Two Binder Helices on a Helical Face: Oily Centre, Charged Rim

A protein surface built mostly from helices poses a mixed problem to a binder. Its middle offers oily and aromatic side chains that must be covered closely, while its edges carry charged and polar groups that lose water when buried and want something in return. Nearby strands add backbone groups that can take part in hydrogen bonds. A small helical binder has to decide, residue by residue, which of these demands to meet. The target here was a polymerase beta nucleotidyltransferase domain-containing protein from Gammaproteobacteria, and the binder was a minibinder of 88 residues.

The structures described here were computed, and so was the effect of each sequence change, which was judged from a prediction model's confidence in the interface; nothing was measured, and whether any of these designs really binds is unknown.

Target sequence: MIINLDKISPLNHEVISFFEELANNPKVEELIVFGSRACGDYDTYSDVDLAVVAPTFTKAEWVMLYAQAIHDIRTVLKISIVNYVSNPERLKKRIRQNGVVIYES

Starting binder sequence: SKRLERKLEKLIDQGVDLLEDMKEGKVSINDPNVKQFVKIVVLSYKDAFGLSSIEGAAALVKSKIAAKLKDGSDPNLDKLLDDVLADQ

The two are predicted to dock like this:
Amino acid sequence: MIINLDKISPLNHEVISFFEELANNPKVEELIVFGSRACGDYDTYSDVDLAVVAPTFTKAEWVMLYAQAIHDIRTVLKISIVNYVSNPERLKKRIRQNGVVIYES
Amino acid sequence: SKRLERKLEKLIDQGVDLLEDMKEGKVSINDPNVKQFVKIVVLSYKDAFGLSSIEGAAALVKSKIAAKLKDGSDPNLDKLLDDVLADQ
Repeated sequence: MIINLDKISPLNHEVISFFEELANNPKVEELIVFGSRACGDYDTYSDVDLAVVAPTFTKAEWVMLYAQAIHDIRTVLKISIVNYVSNPERLKKRIRQNGVVIYES
Repeated sequence: SKRLERKLEKLIDQGVDLLEDMKEGKVSINDPNVKQFVKIVVLSYKDAFGLSSIEGAAALVKSKIAAKLKDGSDPNLDKLLDDVLADQ
């Protein structure tokens, strides 16, 4: 798999490792960074807002992934993940319009 | 921190939603993702609050979920937390 970080670098290595772990999940189809990093106003410690596109995840699979992310990443890294398919259409469109796709399966 | 506290509260809310789904038959208590989720919530609270024991962390998680339950308790929650403690 290939993760394209050029548009959102620099990143903490723990965030990069987390992205790589997500991309290894066969149910994950896309990872989209949105928010402040996607619009170019950021530094190494700026928030990372990540949309995970995994249409075949069950709710149990999603909440387990979310919990693992909270446990592994630490809050100091300021990463937030959202389940793309479960969001309202207006938010999905905004993520697509303004986000940076960093991984596609 | 406030950010960590909000994320931990989100985990509690997700746990309440899972318990409601179990009452409706939409989610199995034996789903390995449910079992792992509960374990991770307990460990996350243990780490975040610097608790010395997993039993103390399980009790804290139980209290936080129970506060959001209509009846203040749920036998599925008790079983899931007991399973976390048995695996230690």

In the starting model, two binder helices lay against the target. The first ran past the target's Lys59, Val63, Tyr66 and Ile70 and reached the strand residues Lys78, Ile79 and Ser80. The second covered Met64, Ala67 and His71, with Ala60 and Glu61 near its beginning. Each step below was made on the running best, which at first was this starting design.

The first step was S44I, on the binder's second helix. Ser44 had made a hydrogen bond to the target's His71. The mutation came out ahead in the prediction and became the running best. Ile44 packed against Ala67, Ile70 and His71, and the neighbouring binder residue Leu43 now touched His71 too. Probably the larger oily side chain repaid the loss of one polar contact by covering more of the surface.

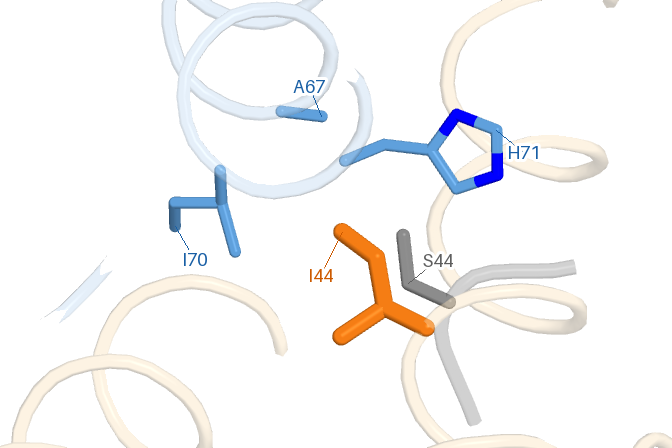
Close-up of S44I, with the old side chain in gray, the new one in orange and the target's Ala67, Ile70 and His71 in blue. In every panel, a dashed line is a polar contact in that particular model; the text counts only contacts that most of the models share.

Next came Q14A, on the first helix, where Gln14 had lain against the target's Val63 and Tyr66. The modelled interaction was essentially unchanged, and the running best stayed in place. Ala14 kept Val63 but no longer reached Tyr66. The glutamine's extra length was apparently worth little here.

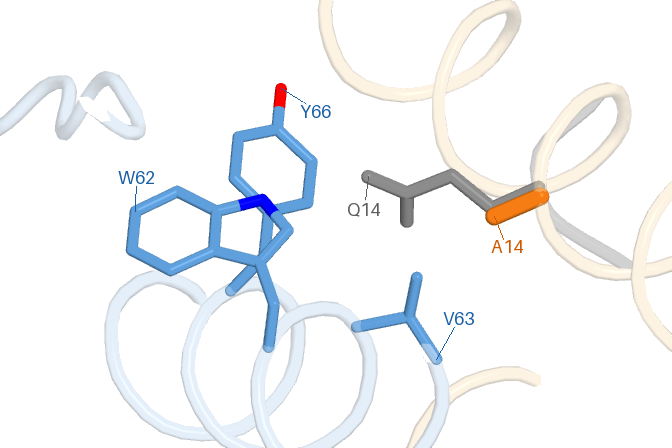
Close-up of Q14A, with the target's Trp62, Val63 and Tyr66.

D17A followed, one turn further along the first helix. Asp17 had packed against the target's Lys59 and formed a salt bridge with it. The prediction hardly moved, so the mutation was not carried forward. Ala17 had no steady contact with the target. A salt bridge at an exposed edge often gains little, because both charges must give up water, and that may be the case here.

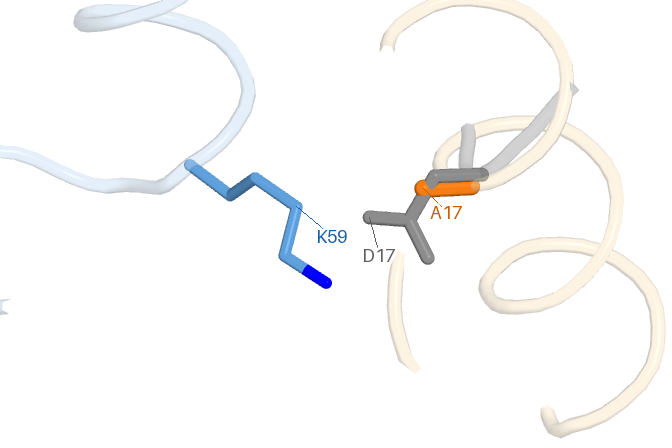
Close-up of D17A, with the target's Lys59.

The next step paired D31I with F37A. Asp31, in the loop before the second helix, had only grazed the target's Ala60; Phe37, on that helix, had packed against Val63, Met64 and Ala67. The pair was expected to hurt badly, and the running best was kept. The model no longer placed the binder with confidence, so there were no new contacts to read. Losing a large aromatic side chain may have contributed, but the two mutations were not separated.

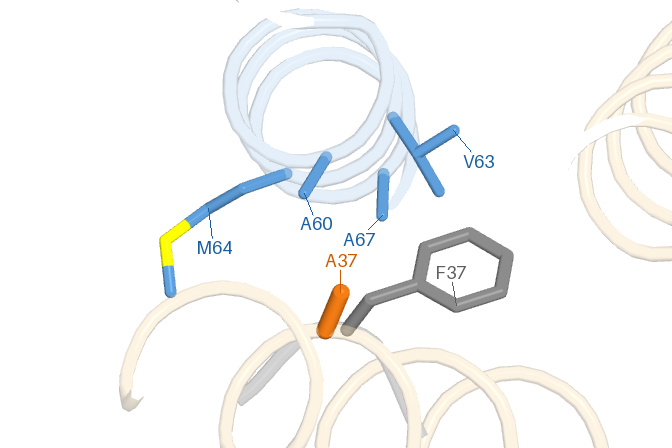
Close-up of F37A, with the target's Ala60, Val63, Met64 and Ala67.

Position 31 was then changed alone, by D31Y, again replacing an aspartate that made only slight contact with Ala60. The modelled interaction became far weaker, and the design was set aside. Once more the binder had no reliable placement. Asp31's faint contact with the target does not explain so large a drop.

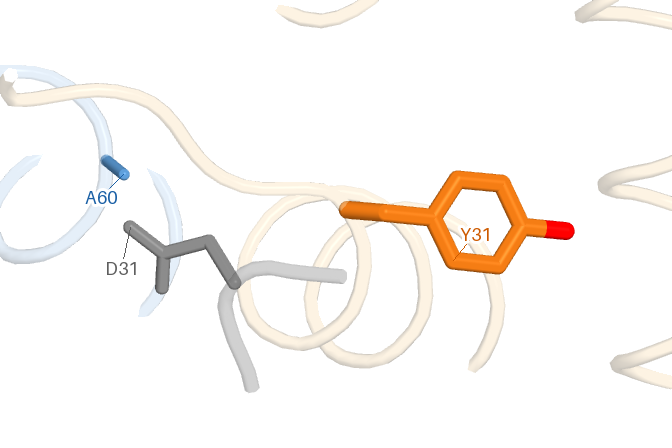
Close-up of D31Y, laid onto the earlier design's pose, with the target's Ala60.

I40R was tried in the middle of the second helix, where Ile40 had packed against the target's Ala67, Gln68 and His71. It fell far behind in the prediction, and the running best stood. Arg40 made only slight contact with the same three residues, although the binder's Asn33 now touched Met64. A long, charged side chain was probably a poor replacement for a compact oily one at this spot.

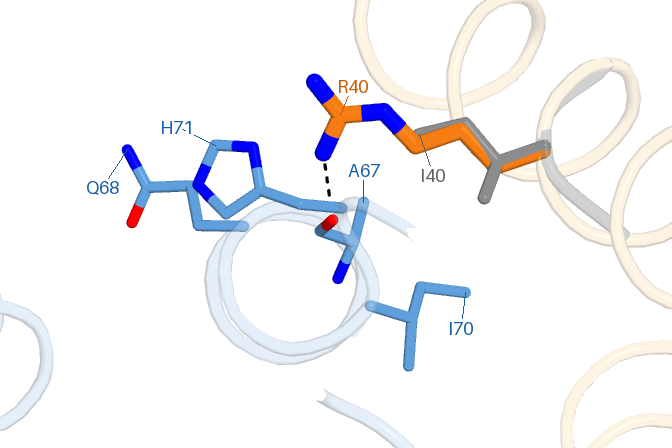
Close-up of I40R, with the old binder laid onto the new pose and the target's Ala67, Gln68, Ile70 and His71.

At the strand end of the first helix, K7F replaced a lysine that had packed against the target's Ile70 while its side chain hydrogen-bonded to the backbone of Val76 and Ile79. The mutation was predicted to weaken the interaction greatly and was dropped. Phe7 still packed against Ile70, but the hydrogen bonds were gone, and Leu43 lost His71. A bulky aromatic ring seems ill suited to this place.

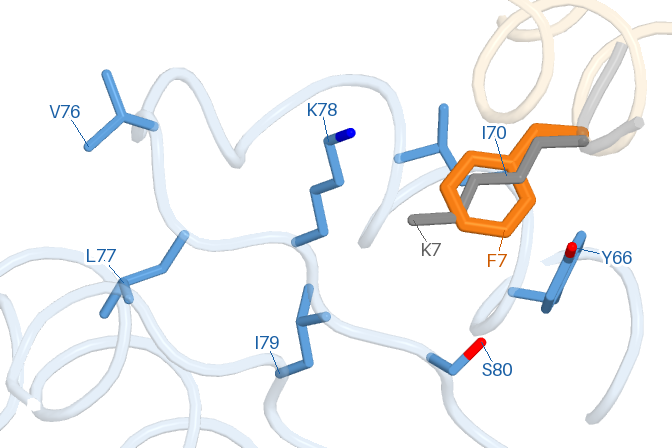
Close-up of K7F, with the target's Tyr66, Ile70, Val76, Leu77, Lys78, Ile79 and Ser80.

N33Q lengthened a side chain near the start of the second helix, where Asn33 had touched the target's Ala60 and Glu61. The variant came out behind in the prediction, so the running best was unchanged. Gln33 kept Ala60 but exchanged Glu61 for Met64. Elsewhere, Lys7 gained Ser80, Asp21 gained packing on Lys59, and Ile40 swapped Gln68 for Met64. These contacts look no poorer overall and do not account for the decline.

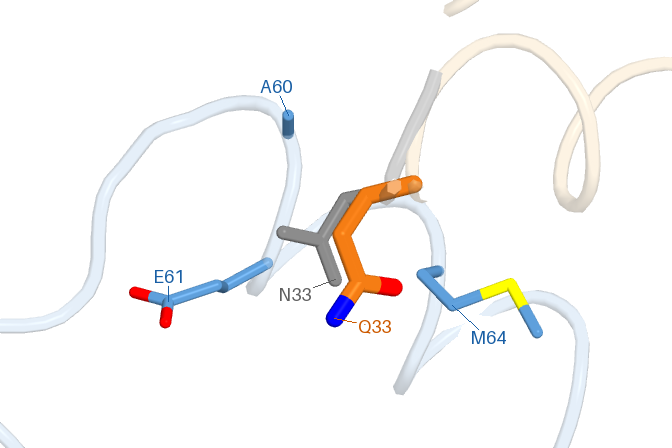
Close-up of N33Q, with the target's Ala60, Glu61 and Met64.

K7T and F37V were then made together. Lys7 had packed against Ile70 and hydrogen-bonded to the backbone of Val76 and Ile79; Phe37 had covered Val63, Met64 and Ala67. Together they were expected to hurt, and neither was kept. Thr7 retained only Ile70, and Val37 lost Ala67. Leu43 also lost His71, while Gln14 gained a hydrogen bond to Trp62 and Asp21 packed against Lys59. Both new side chains are smaller, which may have thinned the contact, but their shares cannot be told apart.

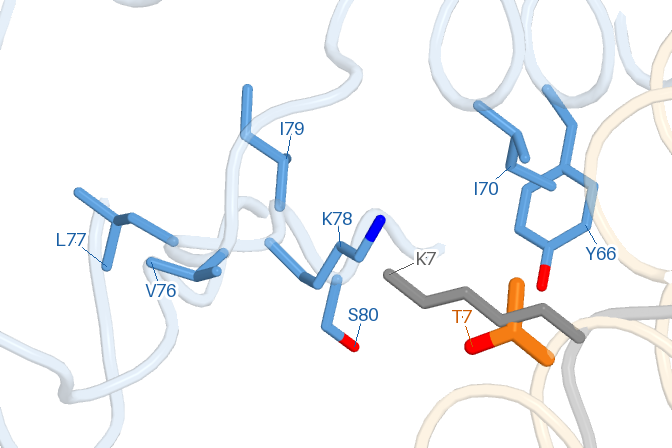
Close-up of K7T, with the target's Tyr66, Ile70, Val76, Leu77, Lys78, Ile79 and Ser80.

The next step returned to the first helix with D17P, again at the residue that had packed against and paired with Lys59. This time the modelled interaction got weaker, and the running best remained. Pro17 still touched Lys59, but the whole binder shifted: Lys10 lost Tyr66 and Leu11 lost Ala67, while Lys7 gave up the backbone of Ile79 for a salt bridge with Asp47 and packing on Leu77, which Leu4 also reached. Proline fits poorly within a helix, and a disturbed helix is the likely cause.

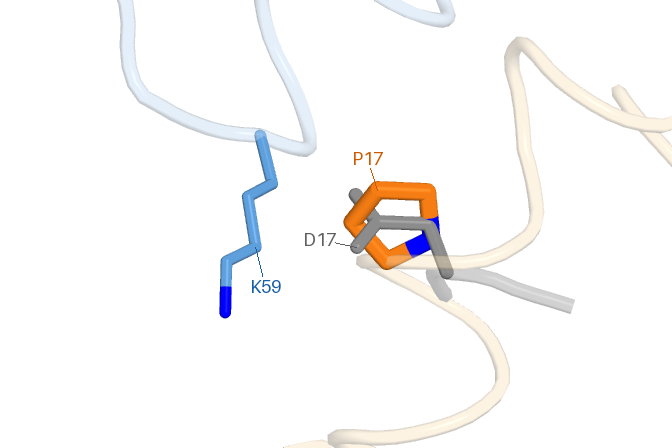
Close-up of D17P, with the old binder laid onto the new pose and the target's Lys59.

I40V shortened the oily side chain that had lain on the target's Ala67, Gln68 and His71. The prediction rated it level with the running best, which was retained. Val40 touched Met64, Ala67 and His71, and Asp21 gained packing on Lys59. Both side chains are oily and similar in size, which probably explains the small effect.

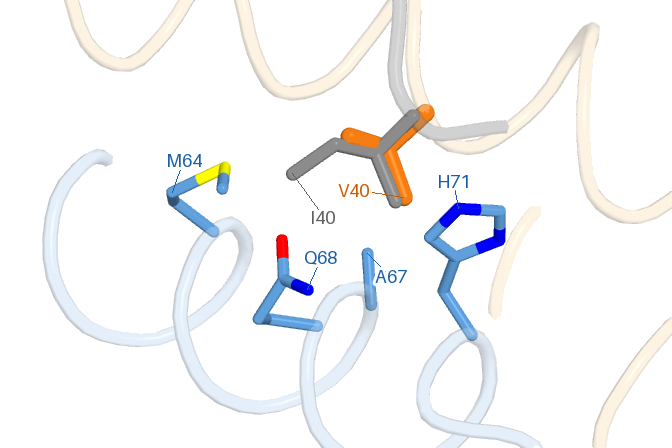
Close-up of I40V, with the target's Met64, Ala67, Gln68 and His71.

L11M exchanged one oily residue for another on the first helix, where Leu11 had packed against the target's Tyr66, Ala67 and Ile70. There was no real difference in the predicted interaction, and the mutation was not adopted. Met11 touched the same three residues, as might be expected of a side chain of comparable size and character.

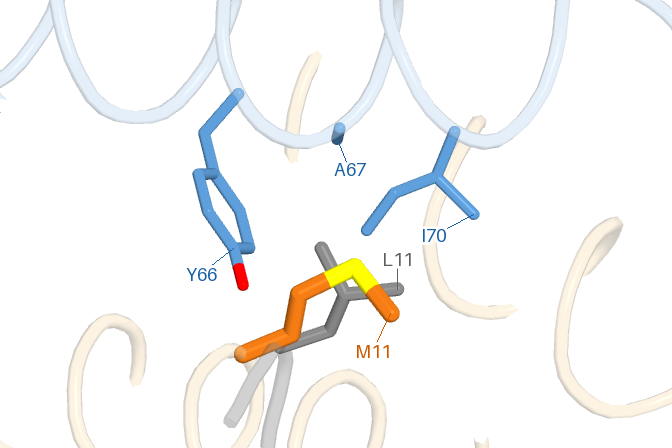
Close-up of L11M, with the target's Tyr66, Ala67 and Ile70.

D17G was the next change at the position facing Lys59, where the aspartate had supplied both packing and a salt bridge. The outcome was about even, so the running best was unchanged. Gly17 made only slight contact with Lys59. As with alanine, losing the charge seemed to cost little.

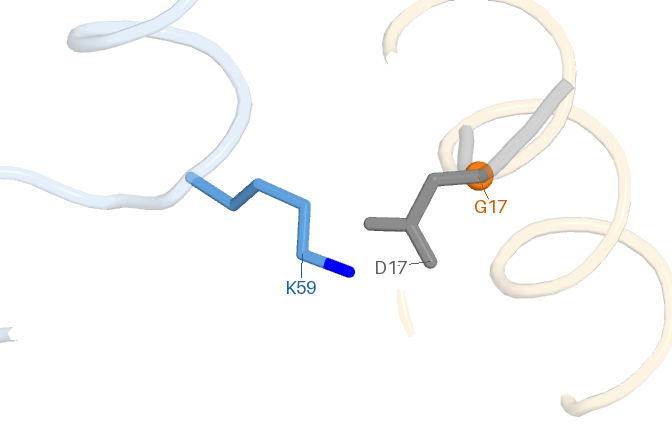
Close-up of D17G, with the target's Lys59.

K10I and F37Q were made together, one on each helix. Lys10 had packed against the target's Tyr66, and Phe37 against Val63, Met64 and Ala67. The pair dropped far behind in the prediction and was discarded. No trustworthy placement emerged. Putting a polar side chain where Phe37 had met an oily patch may have hurt, but K10I could also have played a part.

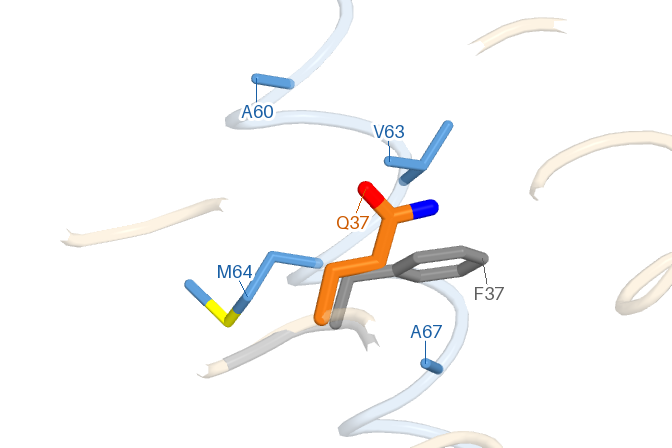
Close-up of F37Q, laid onto the earlier design's pose, with the target's Ala60, Val63, Met64 and Ala67.

Another pair, Q14S and L18E, changed neighbouring turns of the first helix. Gln14 had touched the target's Val63 and Tyr66, and Leu18 had packed against Val63. The modelled interaction became much weaker, and the running best was kept. Again the model settled on no dependable arrangement. A negative charge in place of an oily side chain facing Val63 is a plausible cause, though the pair leaves this unproven.

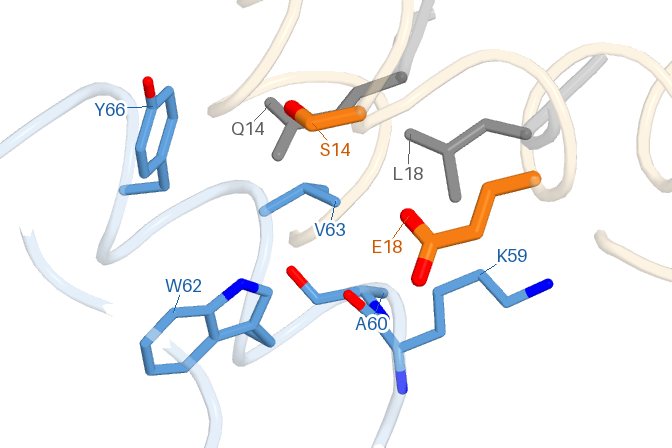
Close-up of Q14S and L18E, laid onto the earlier design's pose, with the target's Lys59, Ala60, Trp62, Val63 and Tyr66.

Q14M and I40Y came next, again one on each helix. Gln14 had packed against Val63 and Tyr66, and Ile40 against Ala67, Gln68 and His71. Together they were expected to help, and the double mutant became the running best. Met14 and Tyr40 touched the same target residues as their predecessors. Met14 is more oily and Tyr40 larger and aromatic, so each may have filled its place better, but the gain cannot be assigned to either.

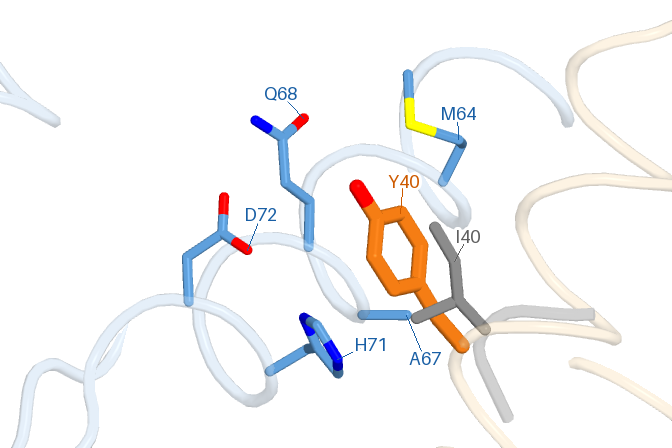
Close-up of I40Y, with the target's Met64, Ala67, Gln68, His71 and Asp72.

On this new background, K7I replaced the lysine that packed against Ile70 and Ser80 and hydrogen-bonded to the backbone of Ile79. The prediction barely changed, and the mutation was left out. Ile7 kept Ile70 alone, and Leu11 lost its contact with that residue, while the binder's Arg3 now hydrogen-bonded to the backbone of Ile79. That replacement bond may have offset part of the loss.

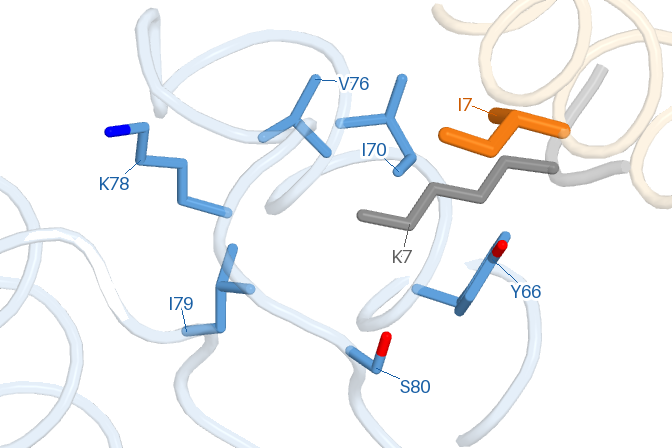
Close-up of K7I, with the target's Tyr66, Ile70, Val76, Lys78, Ile79 and Ser80.

M14F put an aromatic ring where Met14 had packed against Val63 and Tyr66. It neither gained nor lost appreciably in the prediction, so Met14 stayed. Phe14 touched the same two residues, while Asp17 lost both its packing and its salt bridge with Lys59. Both side chains are large and oily, which probably makes them near equivalents here.

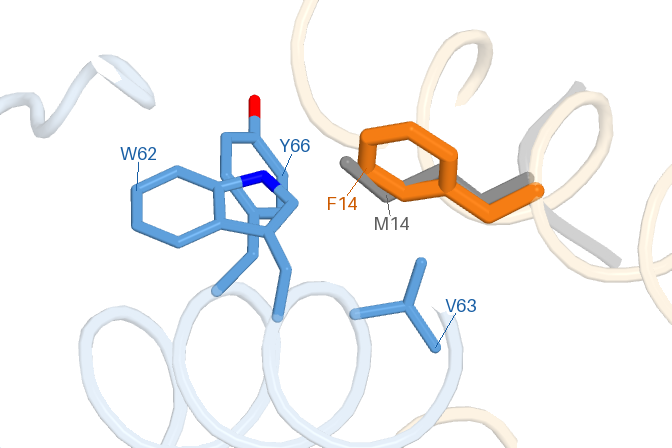
Close-up of M14F, with the target's Trp62, Val63 and Tyr66.

D31T and Y40H were then combined. Asp31 had only brushed Ala60, while Tyr40 had packed against Ala67, Gln68 and His71. The pair was expected to hurt severely and was rejected, with the binder's placement again uncertain. Since D31Y alone had been equally damaging, the change at position 31 may be enough to explain this, but Y40H cannot be cleared.

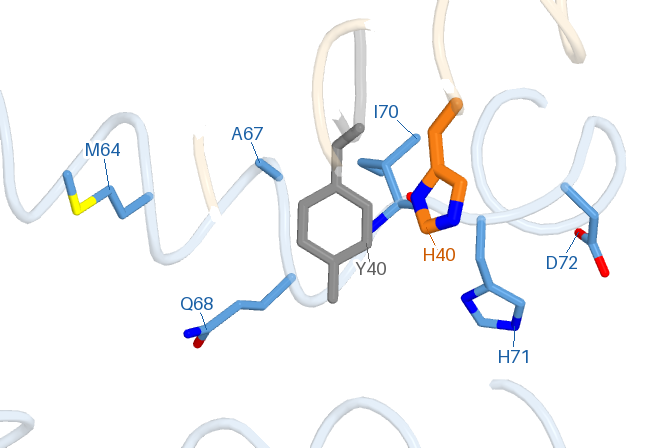
Close-up of Y40H, with the target's Met64, Ala67, Gln68, Ile70, His71 and Asp72.

The overall best design therefore carried S44I + Q14M + I40Y, and its modelled interaction was far stronger than that of the start. Its Arg3 also formed salt bridges with the target's Asp47 and Asp49.

Final binder sequence: SKRLERKLEKLIDMGVDLLEDMKEGKVSINDPNVKQFVKYVVLIYKDAFGLSSIEGAAALVKSKIAAKLKDGSDPNLDKLLDDVLADQ

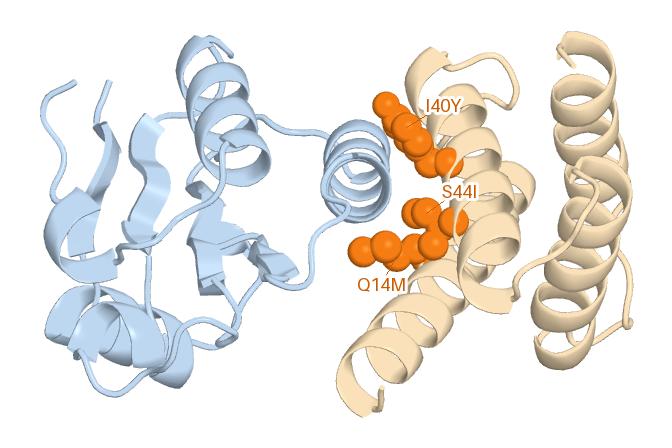
The whole final complex, with the target in pale blue, the binder in pale orange and the side chains that differ from the start as orange spheres.

What this target wants, as far as the predictions favor anything, is an oily seam along both binder helices. On the second helix, position 44 favors isoleucine over serine, to cover Ala67, Ile70 and His71. Position 40 accepts isoleucine or valine, and tyrosine was part of a favorable pair; arginine should be avoided. Phe37 is best kept, since every design that replaced it fared worse, though always alongside another mutation. On the first helix, position 14 suits a large oily side chain such as methionine or phenylalanine against Val63 and Tyr66, and position 11 takes leucine or methionine. Leu18 is prudently left oily, although its only replacement was tested in a pair.

At the rim, the salt bridge from Asp17 to Lys59 looks dispensable, but proline there does not. Position 7 tolerates lysine or isoleucine, while phenylalanine is disfavored. Asn33 is preferred to glutamine, and Asp31 should be left alone, even though their contacts do not show why.